# Mutating an antibody Fv against a Streptomyces DUF4287 domain-containing protein

Target sequence: MTDSVKGPASYFPSIEKKYGRPVAEWKDLIRSSPLTRHGELVTWLKTEHALGHGHANALVAHTLAEDNGR

Starting Fv, with heavy chain (HC) and light chain (LC) each numbered sequentially: VH: EVQLQQSGPVLVKPGASVKISCKASGYTFTIYTIHWVRQSNGKSLEWIGRIYPRSGDTSYKHNFKDKASLTVDKSSSTAYMELHSLTSEDSAVYYCAREHLAYWGQGTTLTVSS VL: QAVVTQESALTTSPGETVTLTCRSSTGAVTDEQLVNWVQEKPDHLFTGLIAGTDNRFPGVPARFSGSLIGDKAALTITGAQTEDEAIYFCALGYDAHLVFGGGTKLTVL

Folding the sequences together gives this model.
């Protein structure tokens, strides 16, 4: 039995604090990318933009969910 | 139209330093990383490093850490690569390329001749 | 240290389908290598073709497509044209560093 898991947005205060940028700017960056696959977007943010894995994963998950109307 | 315009060819002696420029236009300079790559003997490509213009954060291939220094000037939308302690083995064509290797500069030929 | 391997040369004809491959010495090419494909034409003209597995840049003809096939990344040109004669490089990422393959010289006769 798994514990309940907070959604990606629960990381946003820590993302903004750690990287000094609004989440809206991160989402704009993700939307400007030619990449579409979740795994590639996460790898890209980690390697080109120095995000931690959990933060990159949360930003990508939230942005893709928003763009799918969720 | 996205363009990366590099500075012209350079001829120098061993031991010198040079600074190569890459002026970006046609997009918002600060949102995309700039990669630097060299092509030796018109054949193989070597990745040198990258810089994120918004923050100035850099990453280098380990064999270039003491060879190259990457900087930006955000006000002129220009990336720079300074190359240090040049030897004849550093003779190559040097390129800047935008994030994802999408757009490339025209190249800067560096000749190091004793 | 990682080595990225490409065919050194391939020959095709106009209208044919040709596939170029990109292999990593460390194992399978996955999303974690974040492949990029680049074309070099005469006069040192470099153009990005594909970011990641299969995302064409704007202006790149639809005959260019990318995929992961087995353990390798692949670039496929469906209906090759004479202007596709060029050198094609792949680049793979390893912990924020890029490694280029040796390039494939494609001849279209």
């Amino acid at each position: 039995m798994t514990d309940s898991v907070k959604g990606p947005a629960s990381y946003f205060p820590s993302i903004e604090k750690k990287y000094g940028r609004p989440v809206a700017e991160w989402k704009d960056l993700i939307r400007s990318s030619p990449l579409t696959r979740h795994g590639e977007l996460v790898t890209w943010l980690k390697t080109e933009h120095a995000l931690g894995h959990g933060h990159a994963n949360a930003l990508v998950a939230h942005t893709l969910a928003e763009d799918n109307g969720r | 139209e996205v363009q990366l315009q590099q500075s012209g060819p350079v001829l120098v002696k061993p031991g010198a330093s040079v600074k190569i420029s890459c002026k970006a236009s046609g997009y918002t300079f600060t949102i995309y990383t700039i990669h630097w790559v060299r092509q030796s003997n018109g054949k193989s490509l070597e990745w040198i490093g990258r810089i994120y213009p918004r923050s100035g954060d850099t990453s280098y291939k380990h064999n270039f850490k003491d060879k190259a220094s990457l900087t930006v000037d955000k006000s002129s939308s220009t990336a720079y690569m300074e190359l240090h302690s040049l030897t004849s083995e550093d003779s190559a064509v040097y390129y800047c390329a935008r994030e994802h290797l999408a757009y490339w500069g025209q190249g800067t030929t560096l000749t190091v001749s004793s | 240290q990682a080595v990225v391997t490409q065919e050194s040369a391939l020959t095709t004809s106009p209208g044919e389908t040709v596939t170029l491959t990109c292999r990593s010495s460390t194992g399978a090419v996955t999303d974690e290598q974040l492949v990029n494909w680049v074309q070099e034409k005469p006069d040192h003209l470099f153009t990005g073709l594909i970011a990641g597995t299969d995302n064409r840049f704007p202006g790149v003809p639809a005959r260019f497509s990318g995929s992961l096939i087995g353990d390798k990344a692949a670039l496929t040109i469906t209906g090759a044209q004479t202007e596709d004669e060029a050198i094609y490089f792949c680049a793979l990422g390893y912990d924020a560093h890029l490694v280029f393959g040796g390039g494939t010289k494609l001849t279209v006769l």

All structures and binding effects here are computed, and only experiments could confirm them.

## Round 1: LC D to F at position 31 and G to S at position 52

This pair is predicted to destabilize the complex greatly. In the starting template, D31 in CDR-L1 forms a salt bridge with target R37, while G52 in CDR-L2 grazes target L35 and E40. Phenylalanine cannot pair charges, but with no reliable pose, the cause stays uncertain.

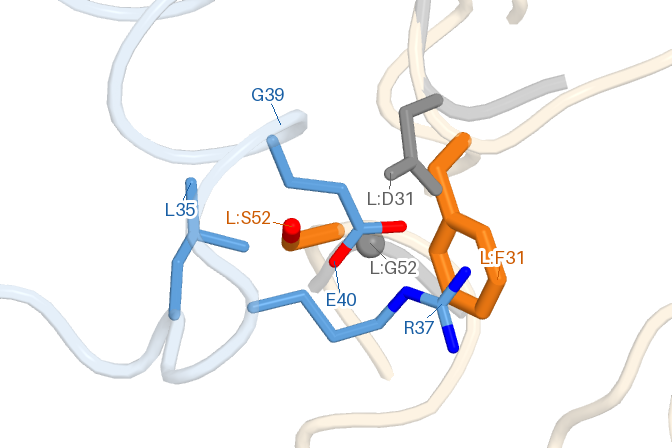
LC F31 and S52 overlaid near target L35, R37 and E40, with old side chains gray, new ones orange and target residues blue. Dashes in these pictures mark polar contacts in a single prediction; the text follows the consensus of the predictions, so the two can differ.

## Round 2: LC D to Y at position 31 and T to Y at position 53

The two tyrosines are predicted to destabilize the complex. Both rest against target R37, and Y53 hydrogen-bonds to it. However, the position 31 salt bridge and T53's side-chain bond to target E40 disappear, so aromatic packing may be poor compensation here.

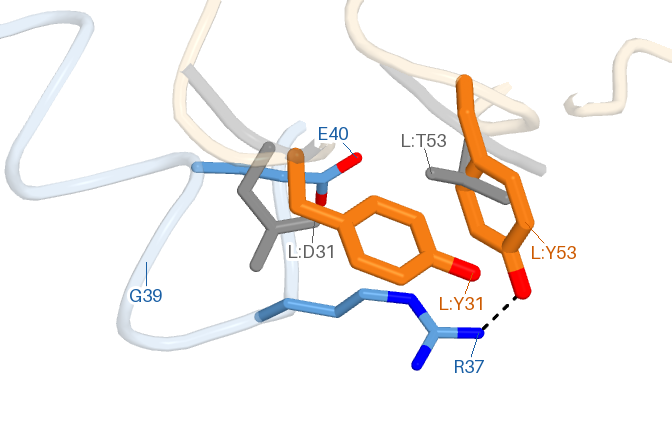
LC Y31 and Y53 with target R37, G39 and E40.

## Round 3: HC Y to N at position 52; LC G to A at position 52 and N to Y at position 55

Strong destabilization is predicted. In the template, HC Y52 in CDR-H2 hydrogen-bonds to target R21, and LC N55 lies against target P34 and L35 while bonding to T36. Tyrosine might crowd that loop, but no dependable pose emerges to show it.

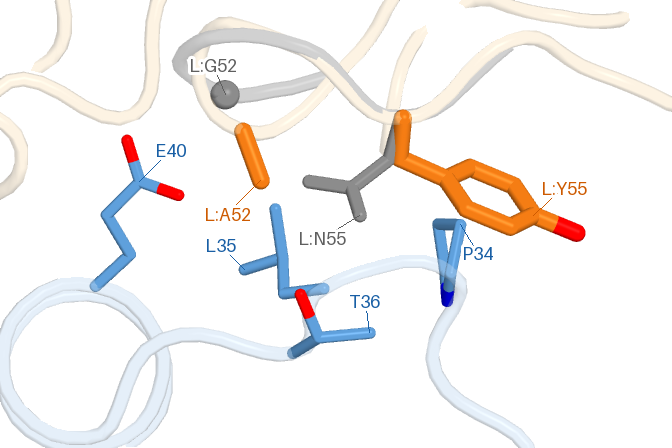
LC Y55 and A52 overlaid near target P34, L35, T36 and E40.

## Round 4: HC Y to H at position 32; LC D to E at position 31

These mutations are predicted to stabilize the complex, and both enter the template. LC E31 keeps the salt bridge to target R37 and now also packs against it, plausibly through its extra methylene. HC H32 in CDR-H1 only brushes target S32, as tyrosine did. Their contributions cannot be separated.

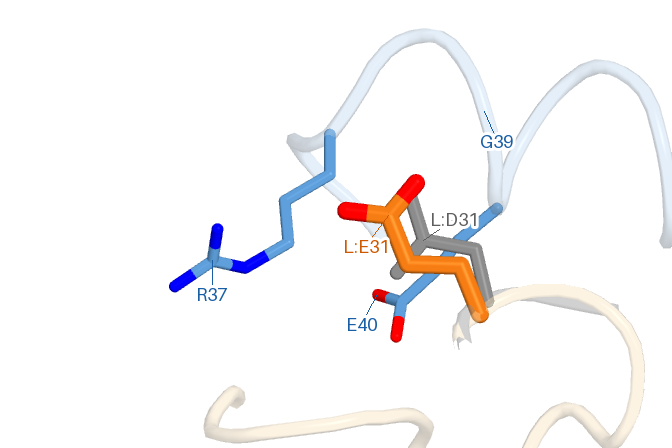
LC E31 with target R37, G39 and E40.

## Round 5: HC T to R at position 33 and R to Y at position 54; LC A to L at position 96

Predicted stability is essentially unchanged, so the template stays. HC R33 gains a salt bridge to target E48, and LC L96 in CDR-L3 packs against that glutamate. Meanwhile, HC Y54 gives up arginine's salt bridge to target E25, and HC H35 loses its bond to target E48. Gains and losses may cancel.

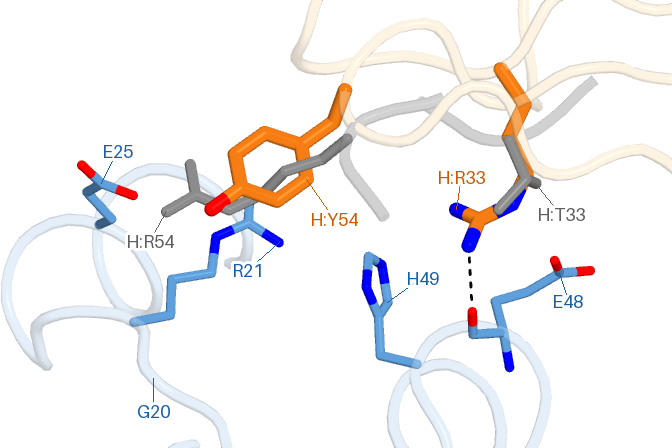
HC R33 and Y54 with target R21, E25, E48 and H49.

## Round 6: HC I to L at position 31; LC E to D at position 32 and A to T at position 96

The trio is predicted to stabilize the complex and is carried forward. LC D32 in CDR-L1 hydrogen-bonds to target T43, which glutamate merely skimmed. HC L31 and LC T96 remain light contacts. The new bond may help, although no mutation is tested alone.

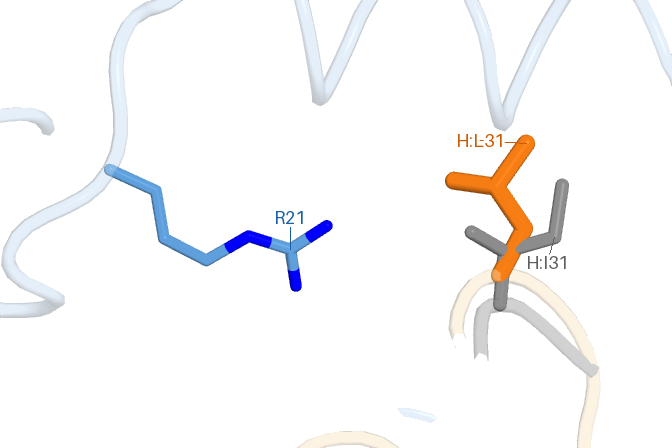
HC L31 with target R21.

## Round 7: HC R to L at position 54 and H to S at position 100; LC G to H at position 93

Here the prediction is a large destabilization. HC H100 in CDR-H3 hydrogen-bonds to target S33 and nestles against P34, L35 and W44, a surface serine seems too small to cover. HC L54 still touches target R21 but cannot pair with E25. A new bond from LC H93 to target E48 apparently fails to compensate.

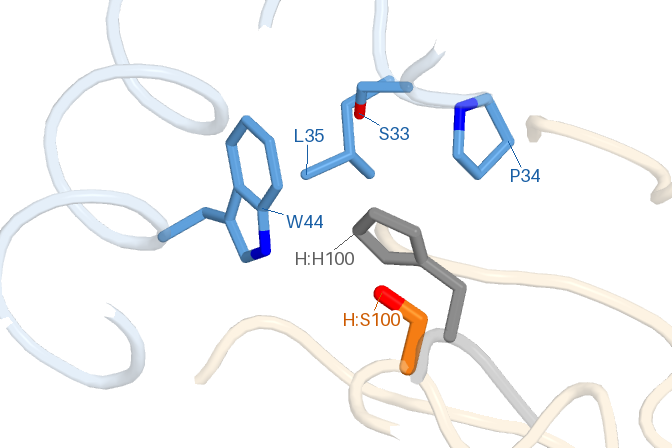
HC S100 with target S33, P34, L35 and W44.

## Round 8: HC G to D at position 56 and H to S at position 100

This combination is predicted to destabilize the complex severely. Position 56 makes no lasting contact either way. S100 trades the ring's packing for a backbone bond to target E48, the pose shifts, and LC E31 loses its salt bridge. The missing histidine is the likelier cause.

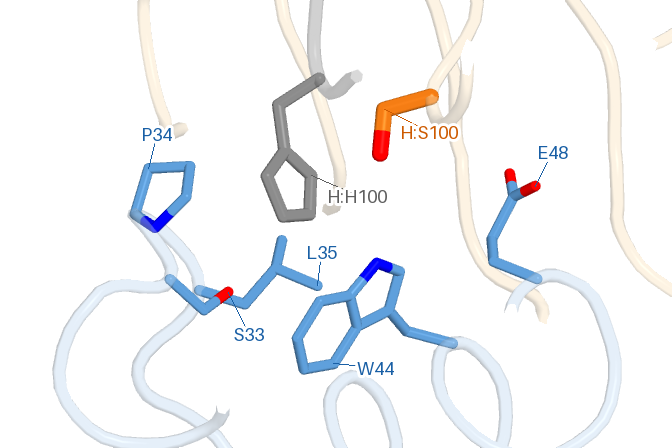
HC S100 with target S33, P34, L35, W44 and E48.

## Round 9: HC T to Y at position 33 and R to Q at position 54; LC E to N at position 31

A large loss of stability is predicted. Neutral LC N31 and HC Q54 drop the salt bridges to target R37 and E25, respectively. HC Y33 bonds to the backbone of target E48, while HC H35 and R50 lose contacts with that residue. Bulk at position 33 may disturb this polar cluster.

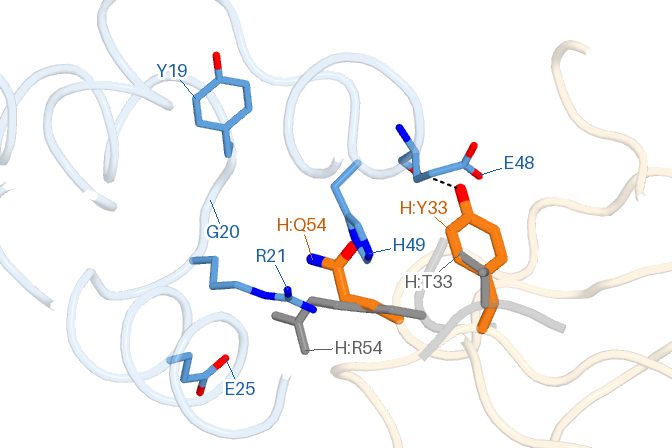
HC Q54 and Y33 with target R21, E25, E48 and H49.

## Round 10: HC L to Y at position 31; LC L to R at position 34 and D to E at position 54

Together these are predicted to destabilize the complex sharply. LC L34 in CDR-L1 packs against target E40, T43 and W44, and LC D54 in CDR-L2 pairs with target R37. Neither replacement holds a contact, though HC Y31 meets target L29. Arginine probably suits leucine's snug site poorly.

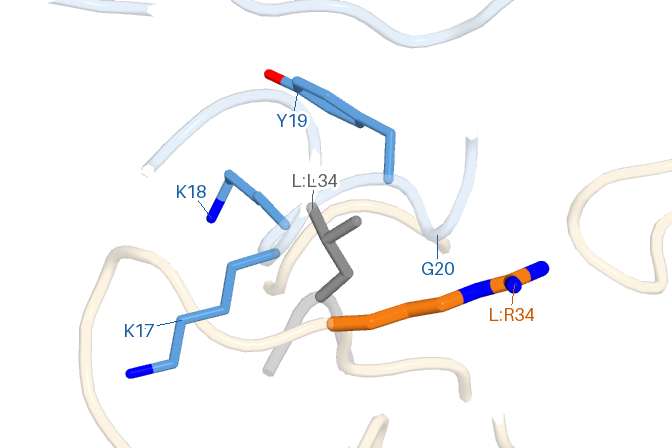
LC R34 near target K17, K18, Y19 and G20, with the old binder overlaid on the new pose.

## Round 11: LC A to V at position 51, N to V at position 55 and F to H at position 57

The complex is predicted to be much less stable. All three original residues, framework A51 included, lie against target P34. Now V51 meets target L35 instead, V55 cannot hydrogen-bond to target T36, and H57 loses contact. A looser fit around this loop could explain the result.

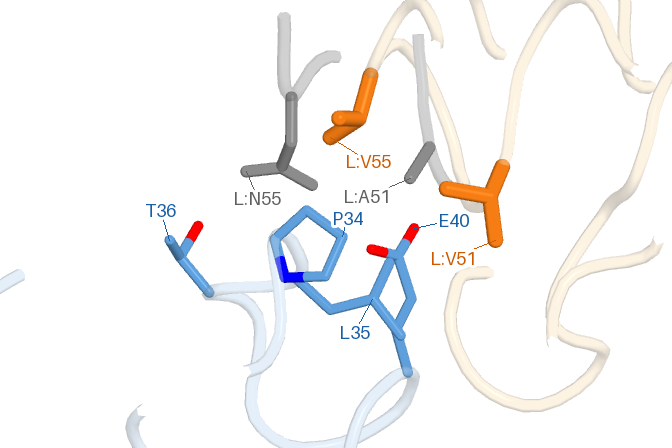
LC V55 and V51 with target P34, L35, T36 and E40.

## Round 12: HC H to A at position 100; LC A to I at position 28

These changes are predicted to destabilize the complex substantially. LC position 28 stays clear of the target, whereas HC A100 retains only a faint touch on target P34. This again suggests that the histidine ring matters.

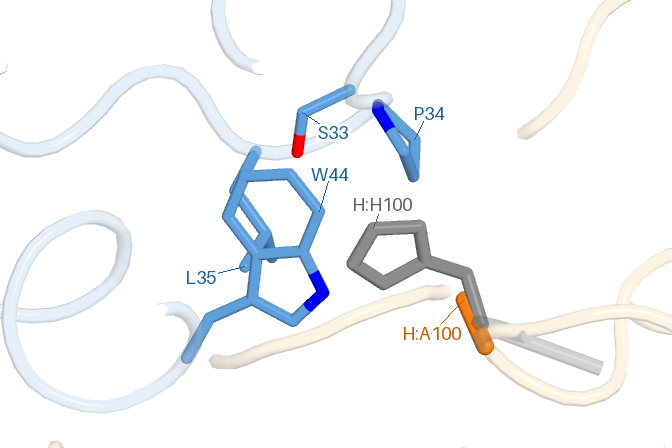
HC A100 with target S33, P34, L35 and W44.

## Round 13: HC T to R at position 33; LC E to K at position 31

The pair is predicted to be strongly destabilizing, and no trustworthy pose results. HC R33 appeared in round 5 without a net penalty. Suspicion therefore falls on LC K31, whose positive charge would repel target R37 where glutamate attracted it.

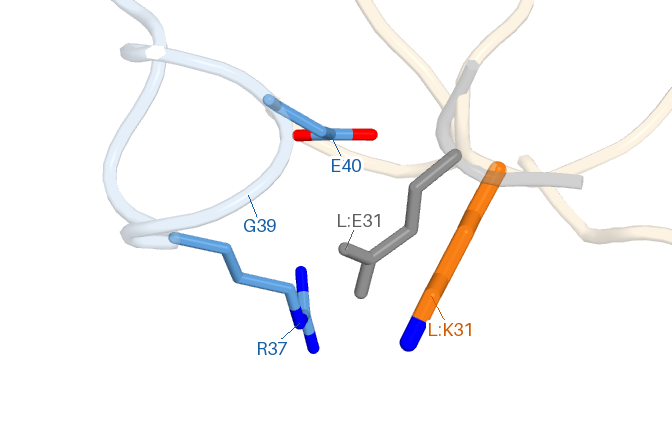
LC K31 with target R37, G39 and E40.

## Round 14: HC R to L at position 54 and H to N at position 100; LC L to I at position 34

Major destabilization is predicted. The Fv adopts a different pose: HC N100 bonds to the backbone of target T47 and E48, LC I34 moves to target K18 and A50, and HC L54 skims target E25. Both mutated contacts with target W44 are gone, which may be what unseats it.

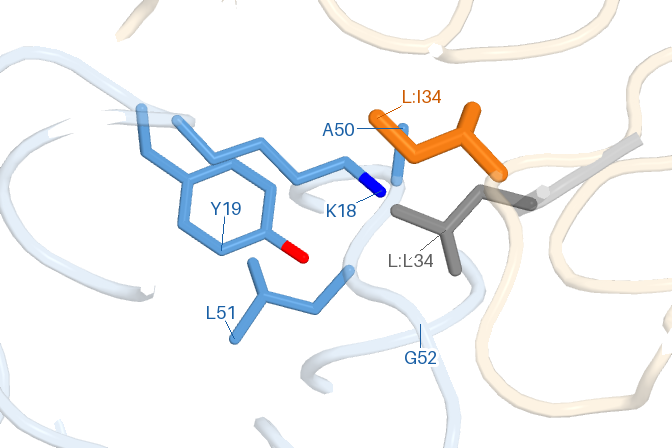
LC I34 near target K18, Y19 and A50, with the old binder overlaid on the new pose.

## Round 15: HC E to W at position 99; LC T to Y at position 53 and F to M at position 57

This set is predicted to destabilize the complex greatly. In the template, HC E99 in CDR-H3 hydrogen-bonds to target W44 and H49, which bulky tryptophan is unlikely to reproduce. The LC mutations also alter residues contacting target E40 and P34. Without a credible pose, blame cannot be assigned.

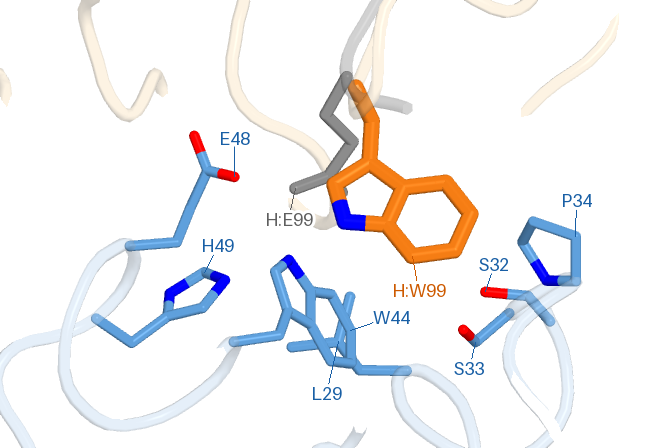
HC W99 with target P34, W44, E48 and H49.

## Round 16: HC Y to S at position 52 and R to L at position 54

Both mutations are kept, as together they are predicted to stabilize the complex. S52 gives up tyrosine's contacts with target R21 and H49. L54 loses the salt bridge to target E25 but packs against R21 without charge repulsion, and the HC T30 backbone now bonds to R21. That relief may outweigh the losses. L54's earlier setbacks both included replacing HC H100.

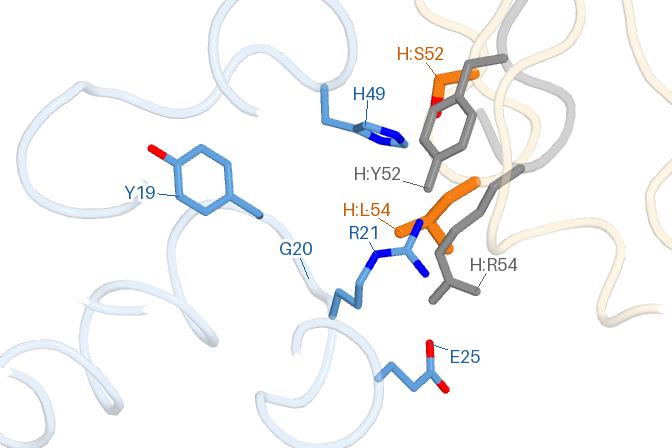
HC L54 and S52 with target R21, E25 and H49.

## The resulting Fv

The best design combines rounds 4, 6 and 16, and its complex is predicted to be far more stable than the starting one.

Final sequence: VH: EVQLQQSGPVLVKPGASVKISCKASGYTFTLHTIHWVRQSNGKSLEWIGRISPLSGDTSYKHNFKDKASLTVDKSSSTAYMELHSLTSEDSAVYYCAREHLAYWGQGTTLTVSS VL: QAVVTQESALTTSPGETVTLTCRSSTGAVTEDQLVNWVQEKPDHLFTGLIAGTDNRFPGVPARFSGSLIGDKAALTITGAQTEDEAIYFCALGYDTHLVFGGGTKLTVL

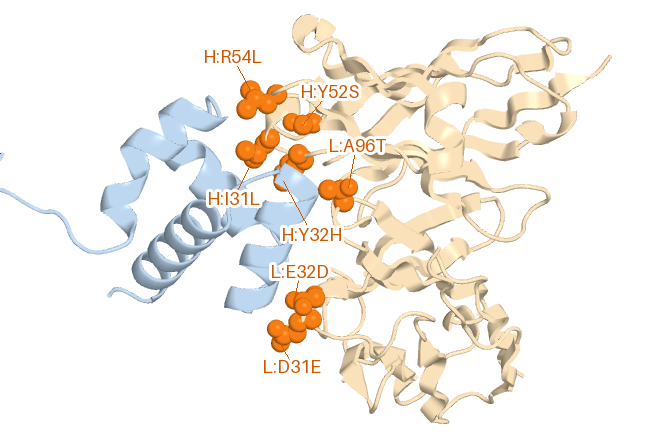
The final complex, with the target pale blue, the Fv pale orange and mutated side chains as orange spheres.

## What the predictions favor

Around target W44 and the S33 to T36 loop, the predictions favor histidine at HC 100, leucine at LC 34, and LC A51, N55 and F57, which combine close packing with a few hydrogen bonds. Target R37 is best met by acidic residues, LC E31 and D54, with LC T53 bonding to nearby target E40.

Target E48 suits the polar cluster of HC T33, H35 and R50, while HC E99 accepts hydrogen bonds from target W44 and H49. Near target R21, leucine at HC 54 paired with serine at HC 52 is favored, and the salt bridge to target E25 appears dispensable.

The predictions argue against shrinking HC H100, removing or reversing the charge at LC 31, and disturbing the packing around target P34 and W44. Most of this evidence comes from combined mutations, so each single preference remains an inference.